Fitting a helical minibinder to an AraC/XylS-type domain

How does a small protein grip a surface that mixes oily side chains with hydroxyls, backbone groups and charges? It must cover the nonpolar parts while giving any polar group it buries a substitute for water. That is the problem posed by our target, an HTH araC/xylS-type domain-containing protein.

The target sequence is: MQKTQLRIKNMVCDRCKMAVEQVLKDVGLTPERIDLGEVWVSDVPTEAQLAQLKTRLEALGFELLDDQRQQMIERMKTAIIELVHHHQGNKTLNLSVYLAQLLHRDYSALSKLFSEVTGLTIERYFIMQRIERVKELIRYDELTLTEIAYQMNYSSVAHLSSQFRSVTGMTPTQFRFMKTAQRANLDEVGTK

The starting binder, two helices in 63 residues, is: GELLRRAMEAFERTVNALEAEYARLVRAGLLSRGEQAEWARRFMEWADRMERMLERMDRRLRQ

Predicted structure:
Amino acid sequence: MQKTQLRIKNMVCDRCKMAVEQVLKDVGLTPERIDLGEVWVSDVPTEAQLAQLKTRLEALGFELLDDQRQQMIERMKTAIIELVHHHQGNKTLNLSVYLAQLLHRDYSALSKLFSEVTGLTIERYFIMQRIERVKELIRYDELTLTEIAYQMNYSSVAHLSSQFRSVTGMTPTQFRFMKTAQRANLDEVGTK
Amino acid sequence: GELLRRAMEAFERTVNALEAEYARLVRAGLLSRGEQAEWARRFMEWADRMERMLERMDRRLRQ
Repeated sequence: MQKTQLRIKNMVCDRCKMAVEQVLKDVGLTPERIDLGEVWVSDVPTEAQLAQLKTRLEALGFELLDDQRQQMIERMKTAIIELVHHHQGNKTLNLSVYLAQLLHRDYSALSKLFSEVTGLTIERYFIMQRIERVKELIRYDELTLTEIAYQMNYSSVAHLSSQFRSVTGMTPTQFRFMKTAQRANLDEVGTK
Repeated sequence: GELLRRAMEAFERTVNALEAEYARLVRAGLLSRGEQAEWARRFMEWADRMERMLERMDRRLRQ
């Protein structure tokens, strides 16, 4: 029961509505409501359907606005963040299967879209989110770096350290020490 | 393998001990602000060198 809004530039007359309606049906979408400039379809369009829709609309002088691409990007980002937080310890092998199944899209199409819009690969973004989670765990100060590496399914503290530095520019030990030094300074007695 | 694991565990124990000692000395007022900065600088340099060395060892052992 999830309806999707599509915004279409240059759809400014009743004949335009008829043309757009036919294009939607031709690509396999069921229009629920068509207003000037806006269309509501009954299901979430696949990436293949959106690509066909864009091409056919352009051929008729219309333009599908990028809102739908950005909505898919936000869905992918949310899914990746949830995977990091709710599936700790799972292999990164699950990322492509997870996204493809969740979004009902071919992974190579999702990967291409993500790179085009964000400038990052899905894999790089996933690494960045894992490192943000590592930072949170370090701030909690309840686990050793070895325990964090185990919990986050790194092969070693050295492997975690390499990825942490590639994302942040410093090692996890340096990052943790900065927190310890800040805390000690707040607790310092006297005026030195 | 096992040598790398032992080295990482020893490194982490050393880090924990040094951080705890730093915090103790600062809270007790036994380090001036200049001494705090110098200690921190030396610790940060040492940690970077050690972790880079462990990363290189890990990478070579995976190849």

Every structure and outcome here is computed, and none has been checked by experiment. Each variant is made from the running best and compared with it, beginning with the starting binder.

Is F43I a favourable change for binding the target? Prediction: no, strongly unfavourable. Phe43, in the binder's second helix, rests against the target's Thr173 and Phe177. With isoleucine there, the binder cannot be placed reliably. A smaller, branched side chain probably cannot reproduce the ring's broad contact. We keep the starting binder.

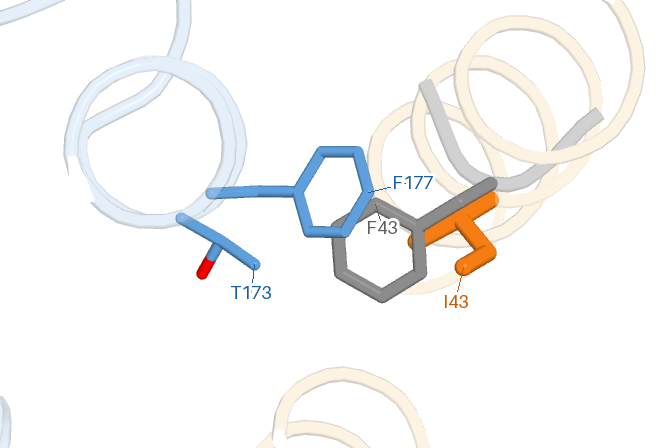
F43I, with the old side chain in gray, the new one in orange, and target residues Thr173 and Phe177 in blue. The close-ups each come from a single predicted structure, whose polar contacts are dashed; only those that persist from model to model count as bonds in the text.

How would you characterise the impact of D58T on the bound state? Prediction: the bound state is destabilised. Asp58, late in the binder's second helix, touches the target's Ala158, while the threonine variant has no dependable docking arrangement. That modest contact does not explain the decline, and the edit is dropped.

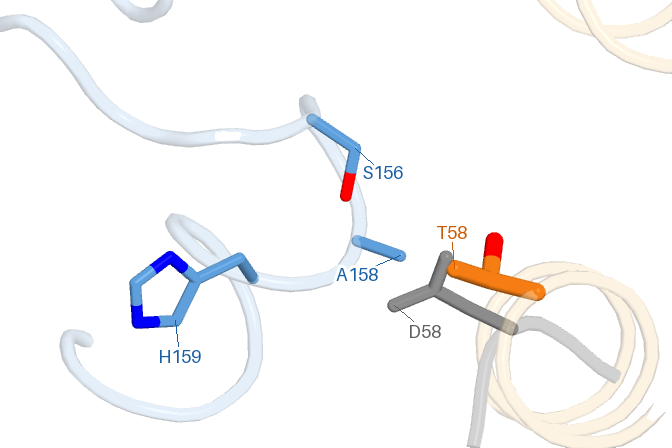
D58T beside target residues Ser156, Ala158 and His159.

Would E19I make this binder worse or better at binding the target? Prediction: better. Glu19, in the binder's first helix, forms a salt bridge with the target's Arg176 and touches its Phe177. Isoleucine gives up the charge pair but lies against both residues and reaches target Thr180, suggesting that nonpolar coverage suits this patch. Elsewhere, binder Val26 and Arg27 gain contacts, while binder Asp48 loses its salt bridge to target Arg165. This variant becomes the running best.

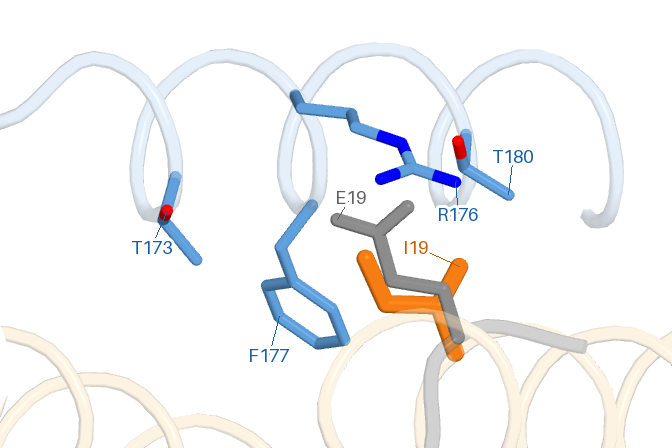
E19I among target residues Thr173, Arg176, Phe177 and Thr180.

Could you say whether I19F+G29K+A40W+D58V favours binding? Prediction: no, it is strongly unfavourable. Beforehand, binder Ile19 and Ala40 both meet target Phe177, Gly29 in the binder's loop grazes target Glu188, and binder Asp58 hydrogen-bonds to target Ser156. Afterwards, no trustworthy complex emerges. The added rings might crowd Phe177, but we cannot assign blame among simultaneous edits. None is carried forward.

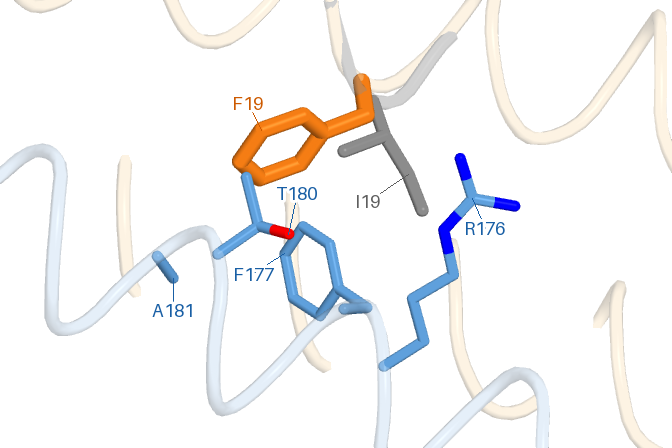
I19F, with the variant laid onto the earlier design's pose, near target residues Arg176, Phe177, Thr180 and Ala181.

What does R27I do to the bound state? Prediction: it is essentially unaltered. Arg27, at the end of the binder's first helix, touches target Ala184, forms a salt bridge with Asp187 and shares a backbone hydrogen bond with Val189. Isoleucine keeps only the Ala184 contact, and binder Glu12 also loses a hydrogen bond to target Leu145. Arginine's polar links apparently add little on balance. The running best stands, with Arg27.

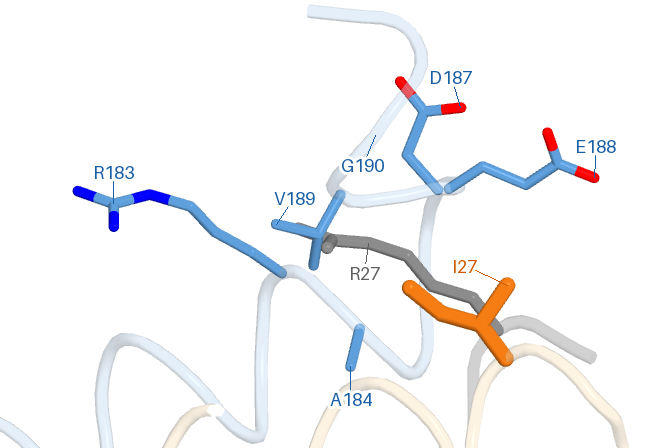
R27I with target residues Arg183, Ala184 and Asp187 through Gly190.

Hypothetically, would D58P make binding worse or better? Prediction: worse. Binder Asp58 hydrogen-bonds to target Ser156 and touches Ala158, whereas proline makes no consistent contact, although binder Glu12 gains one with target Leu145. The lost contacts need not be the cause: proline lacks the amide hydrogen that a helix uses and may disturb the binder's own backbone. We leave this edit behind.

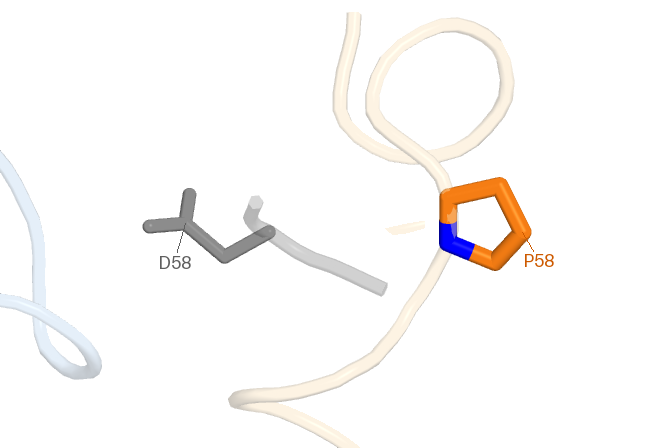
D58P, with the old binder laid onto the new pose and no target residue close enough to be drawn.

Does F43L count as a favourable change? Prediction: no, it is unfavourable by a wide margin. Leucine replaces the binder's ring against target Thr173 and Phe177, and the binder's position becomes uncertain. Since leucine and isoleucine are both thoroughly hydrophobic, we can infer that this spot asks for a particular shape as well as oiliness. Phe43 stays.

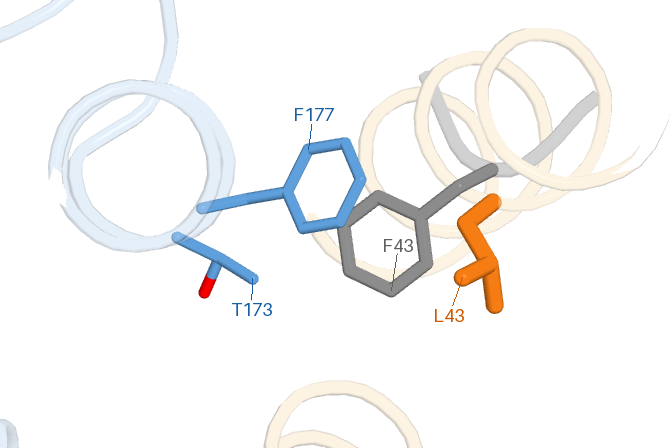
F43L beside target residues Thr173 and Phe177.

How does the bound state respond to R62H? Prediction: its stability is about the same. Arg62, near the binder's C terminus, leans on target Ser155 and hydrogen-bonds to its backbone. Histidine keeps no lasting contact, so this peripheral interaction seems dispensable. The running best is unchanged.

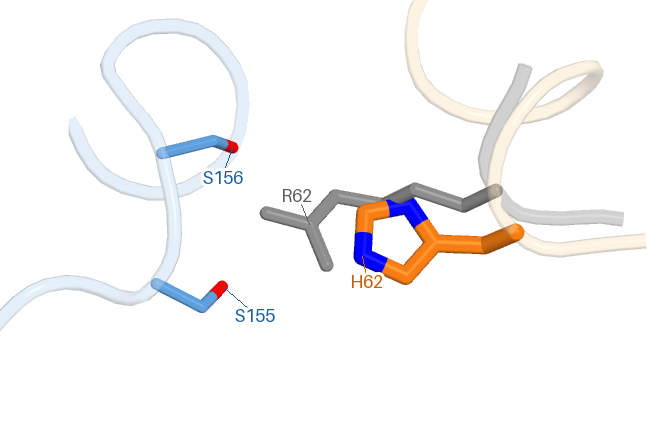
R62H near target residues Ser155 and Ser156.

Would you expect better or worse binding from E12K? Prediction: far worse. Glu12, in the binder's first helix, hydrogen-bonds to the backbone of target Leu145 and Thr146 and to the Thr146 side chain. The lysine variant finds no convincing placement. A carboxylate accepts hydrogen bonds from backbone amides and hydroxyls, whereas lysine's ammonium group can only donate, a likely mismatch here. We retain Glu12.

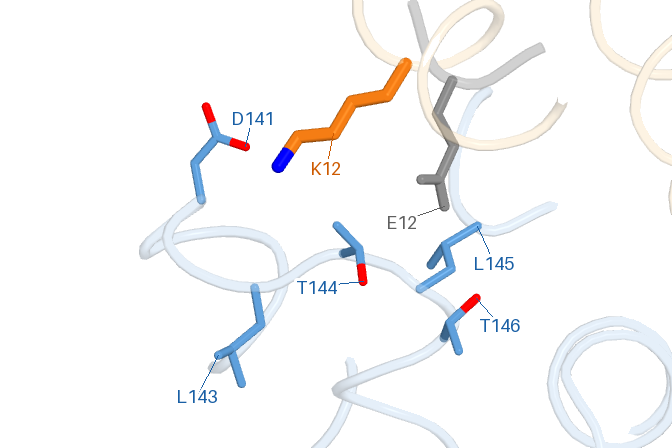
E12K with target residues Asp141, Leu143, Thr144, Leu145 and Thr146.

Is V15A favourable for binding the target? Prediction: yes, favourable. Val15, in the binder's first helix, sits against target Thr173, which alanine only brushes. Binder Glu12 gains contact with target Leu145, and binder Glu55 gains a hydrogen bond to the backbone of target Ser162, while binder Asn16 loses its bond to target Arg176. Perhaps the smaller side chain lets the helices settle more comfortably. Ala15 joins Ile19 in the running best.

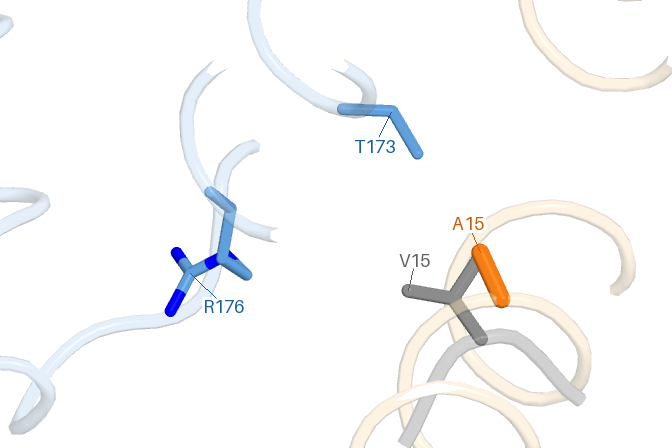
V15A beside target residues Thr173 and Arg176.

What is the impact of A40V on the bound state? Prediction: it is destabilised. Ala40, in the binder's second helix, touches target Phe177, and so does valine, so the contacts alone offer no explanation. The extra bulk may fit poorly, or valine's weaker preference for helices may matter. Ala40 remains.

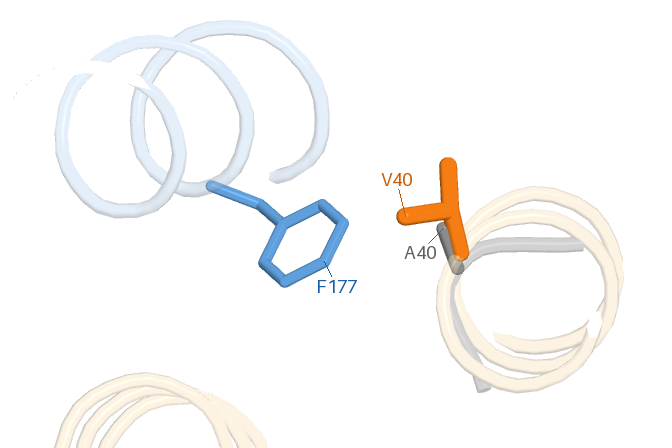
A40V next to target residue Phe177.

Would M8E+E51D+E55V+D58A leave the binder worse or better at binding? Prediction: better. In the binder's first helix, Glu8 preserves methionine's contact with target Val157 and adds a hydrogen bond to the backbone of Ala158. In the second, shortening Glu51 to aspartate sacrifices hydrogen bonds to target Thr171 and Thr173, but keeps the Ser161 bond and the packing against Thr171, and adds a salt bridge to Arg165.

Binder Val55 gives up glutamate's links to target Ser161, Ser162 and Arg165, and binder Ala58 loses the bond to target Ser156. Both now only skim target Ala158. Meanwhile, binder Asp48 regains its salt bridge to Arg165. The rearranged acids may suit this polar patch better, but no single edit can take the credit. All four enter the running best.

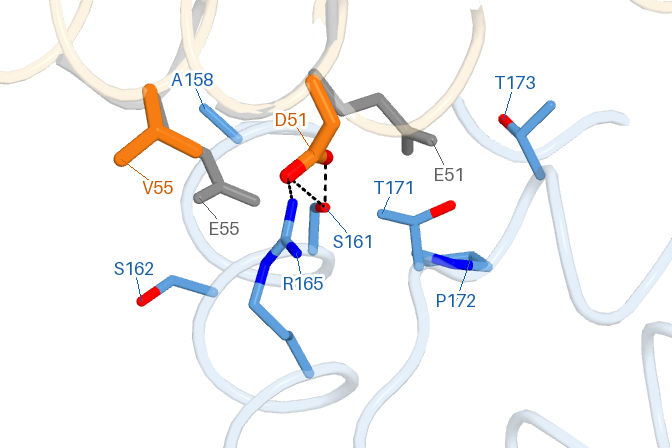
E51D+E55V among target residues Ala158, Ser161, Ser162, Arg165 and Thr171 through Thr173.

Would you call F43W a favourable change? Prediction: no, strongly unfavourable. Tryptophan still meets target Thr173 and Phe177, as phenylalanine does, but binder Arg27 loses its salt bridge to target Asp187. R27I loses that bridge with little effect, so it is an unlikely explanation. More plausibly, the larger ring strains the fit. We keep Phe43.

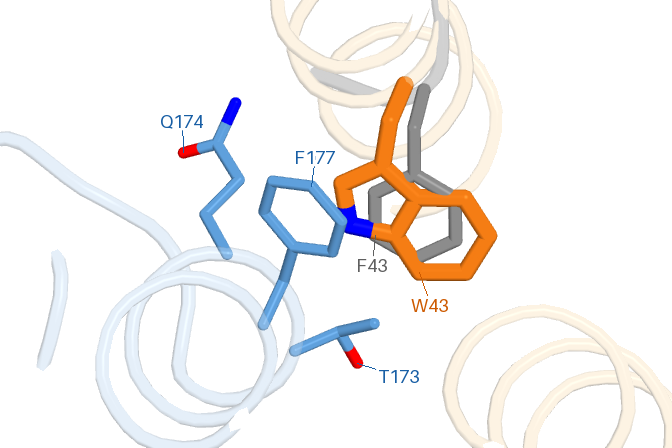
F43W with target residues Thr173, Gln174 and Phe177.

How would you describe the bound state after Y22S? Prediction: greatly destabilised. Tyr22, in the binder's first helix, covers target Phe177 and Ala181, while serine scarcely reaches Phe177. Binder Met44 gains contact with that ring, but binder Val26, Arg27 and Arg33 lose contacts with target Asn185, Asp187 and Glu188, respectively. Tyrosine's bulk probably supports this whole end of the interface, and it stays.

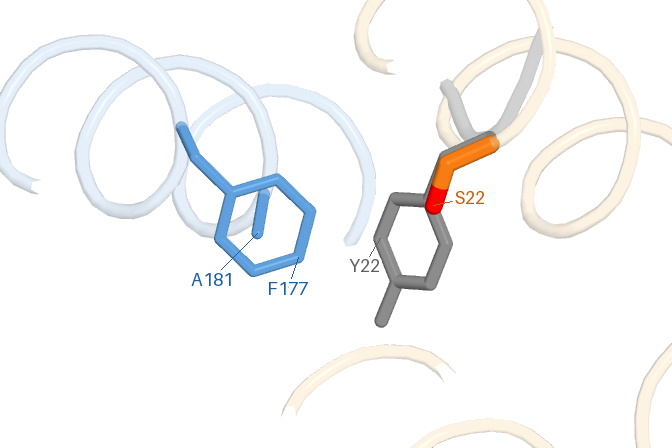
Y22S beside target residues Phe177 and Ala181.

Would A58D make binding worse or better? Prediction: neither, to any clear degree. Where the binder's alanine only grazes target Ala158, aspartate restores fuller contact and the hydrogen bond to Ser156, and binder Arg62 gains a bond to target Ser155. These additions seem to count for little in this setting, which suggests that D58A does not drive the earlier combined gain. The running best keeps Ala58.

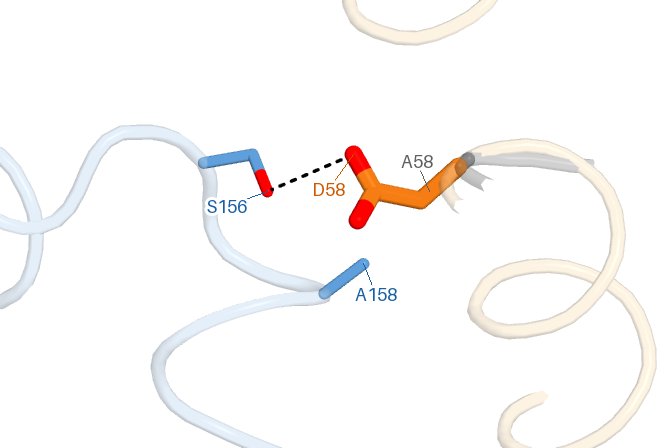
A58D near target residues Ser156 and Ala158.

The best design overall therefore carries M8E+V15A+E19I+E51D+E55V+D58A. It is predicted to bind far better than the starting binder, and its interface is modelled with confidence.

Its sequence is: GELLRRAEEAFERTANALIAEYARLVRAGLLSRGEQAEWARRFMEWADRMDRMLVRMARRLRQ

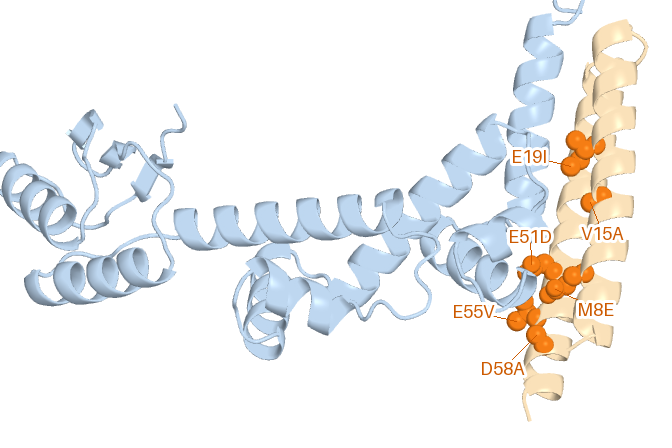
The whole final complex, with the target in pale blue, the binder in pale orange, and side chains that differ from the start as orange spheres.

So what does this target want from a binder? The predictions favour a closely fitted nonpolar surface around its Thr173 and Phe177. On the binder, that means phenylalanine at 43, tyrosine's large ring at 22 and isoleucine at 19, with small alanines at 15 and 40. They also favour well-placed carboxylates: binder Glu12 at the backbone of target Leu145 and Thr146 and, on evidence from a combined variant only, binder Glu8 at target Ala158 and binder Asp48 and Asp51 at target Arg165.

Binder positions 27 and 62 tolerate the replacements tried, and position 58 accepts alanine or aspartate in the final setting. The predictions argue against an aliphatic side chain or a larger ring at 43, serine at 22, lysine at 12, extra bulk at 40, and threonine or proline at 58.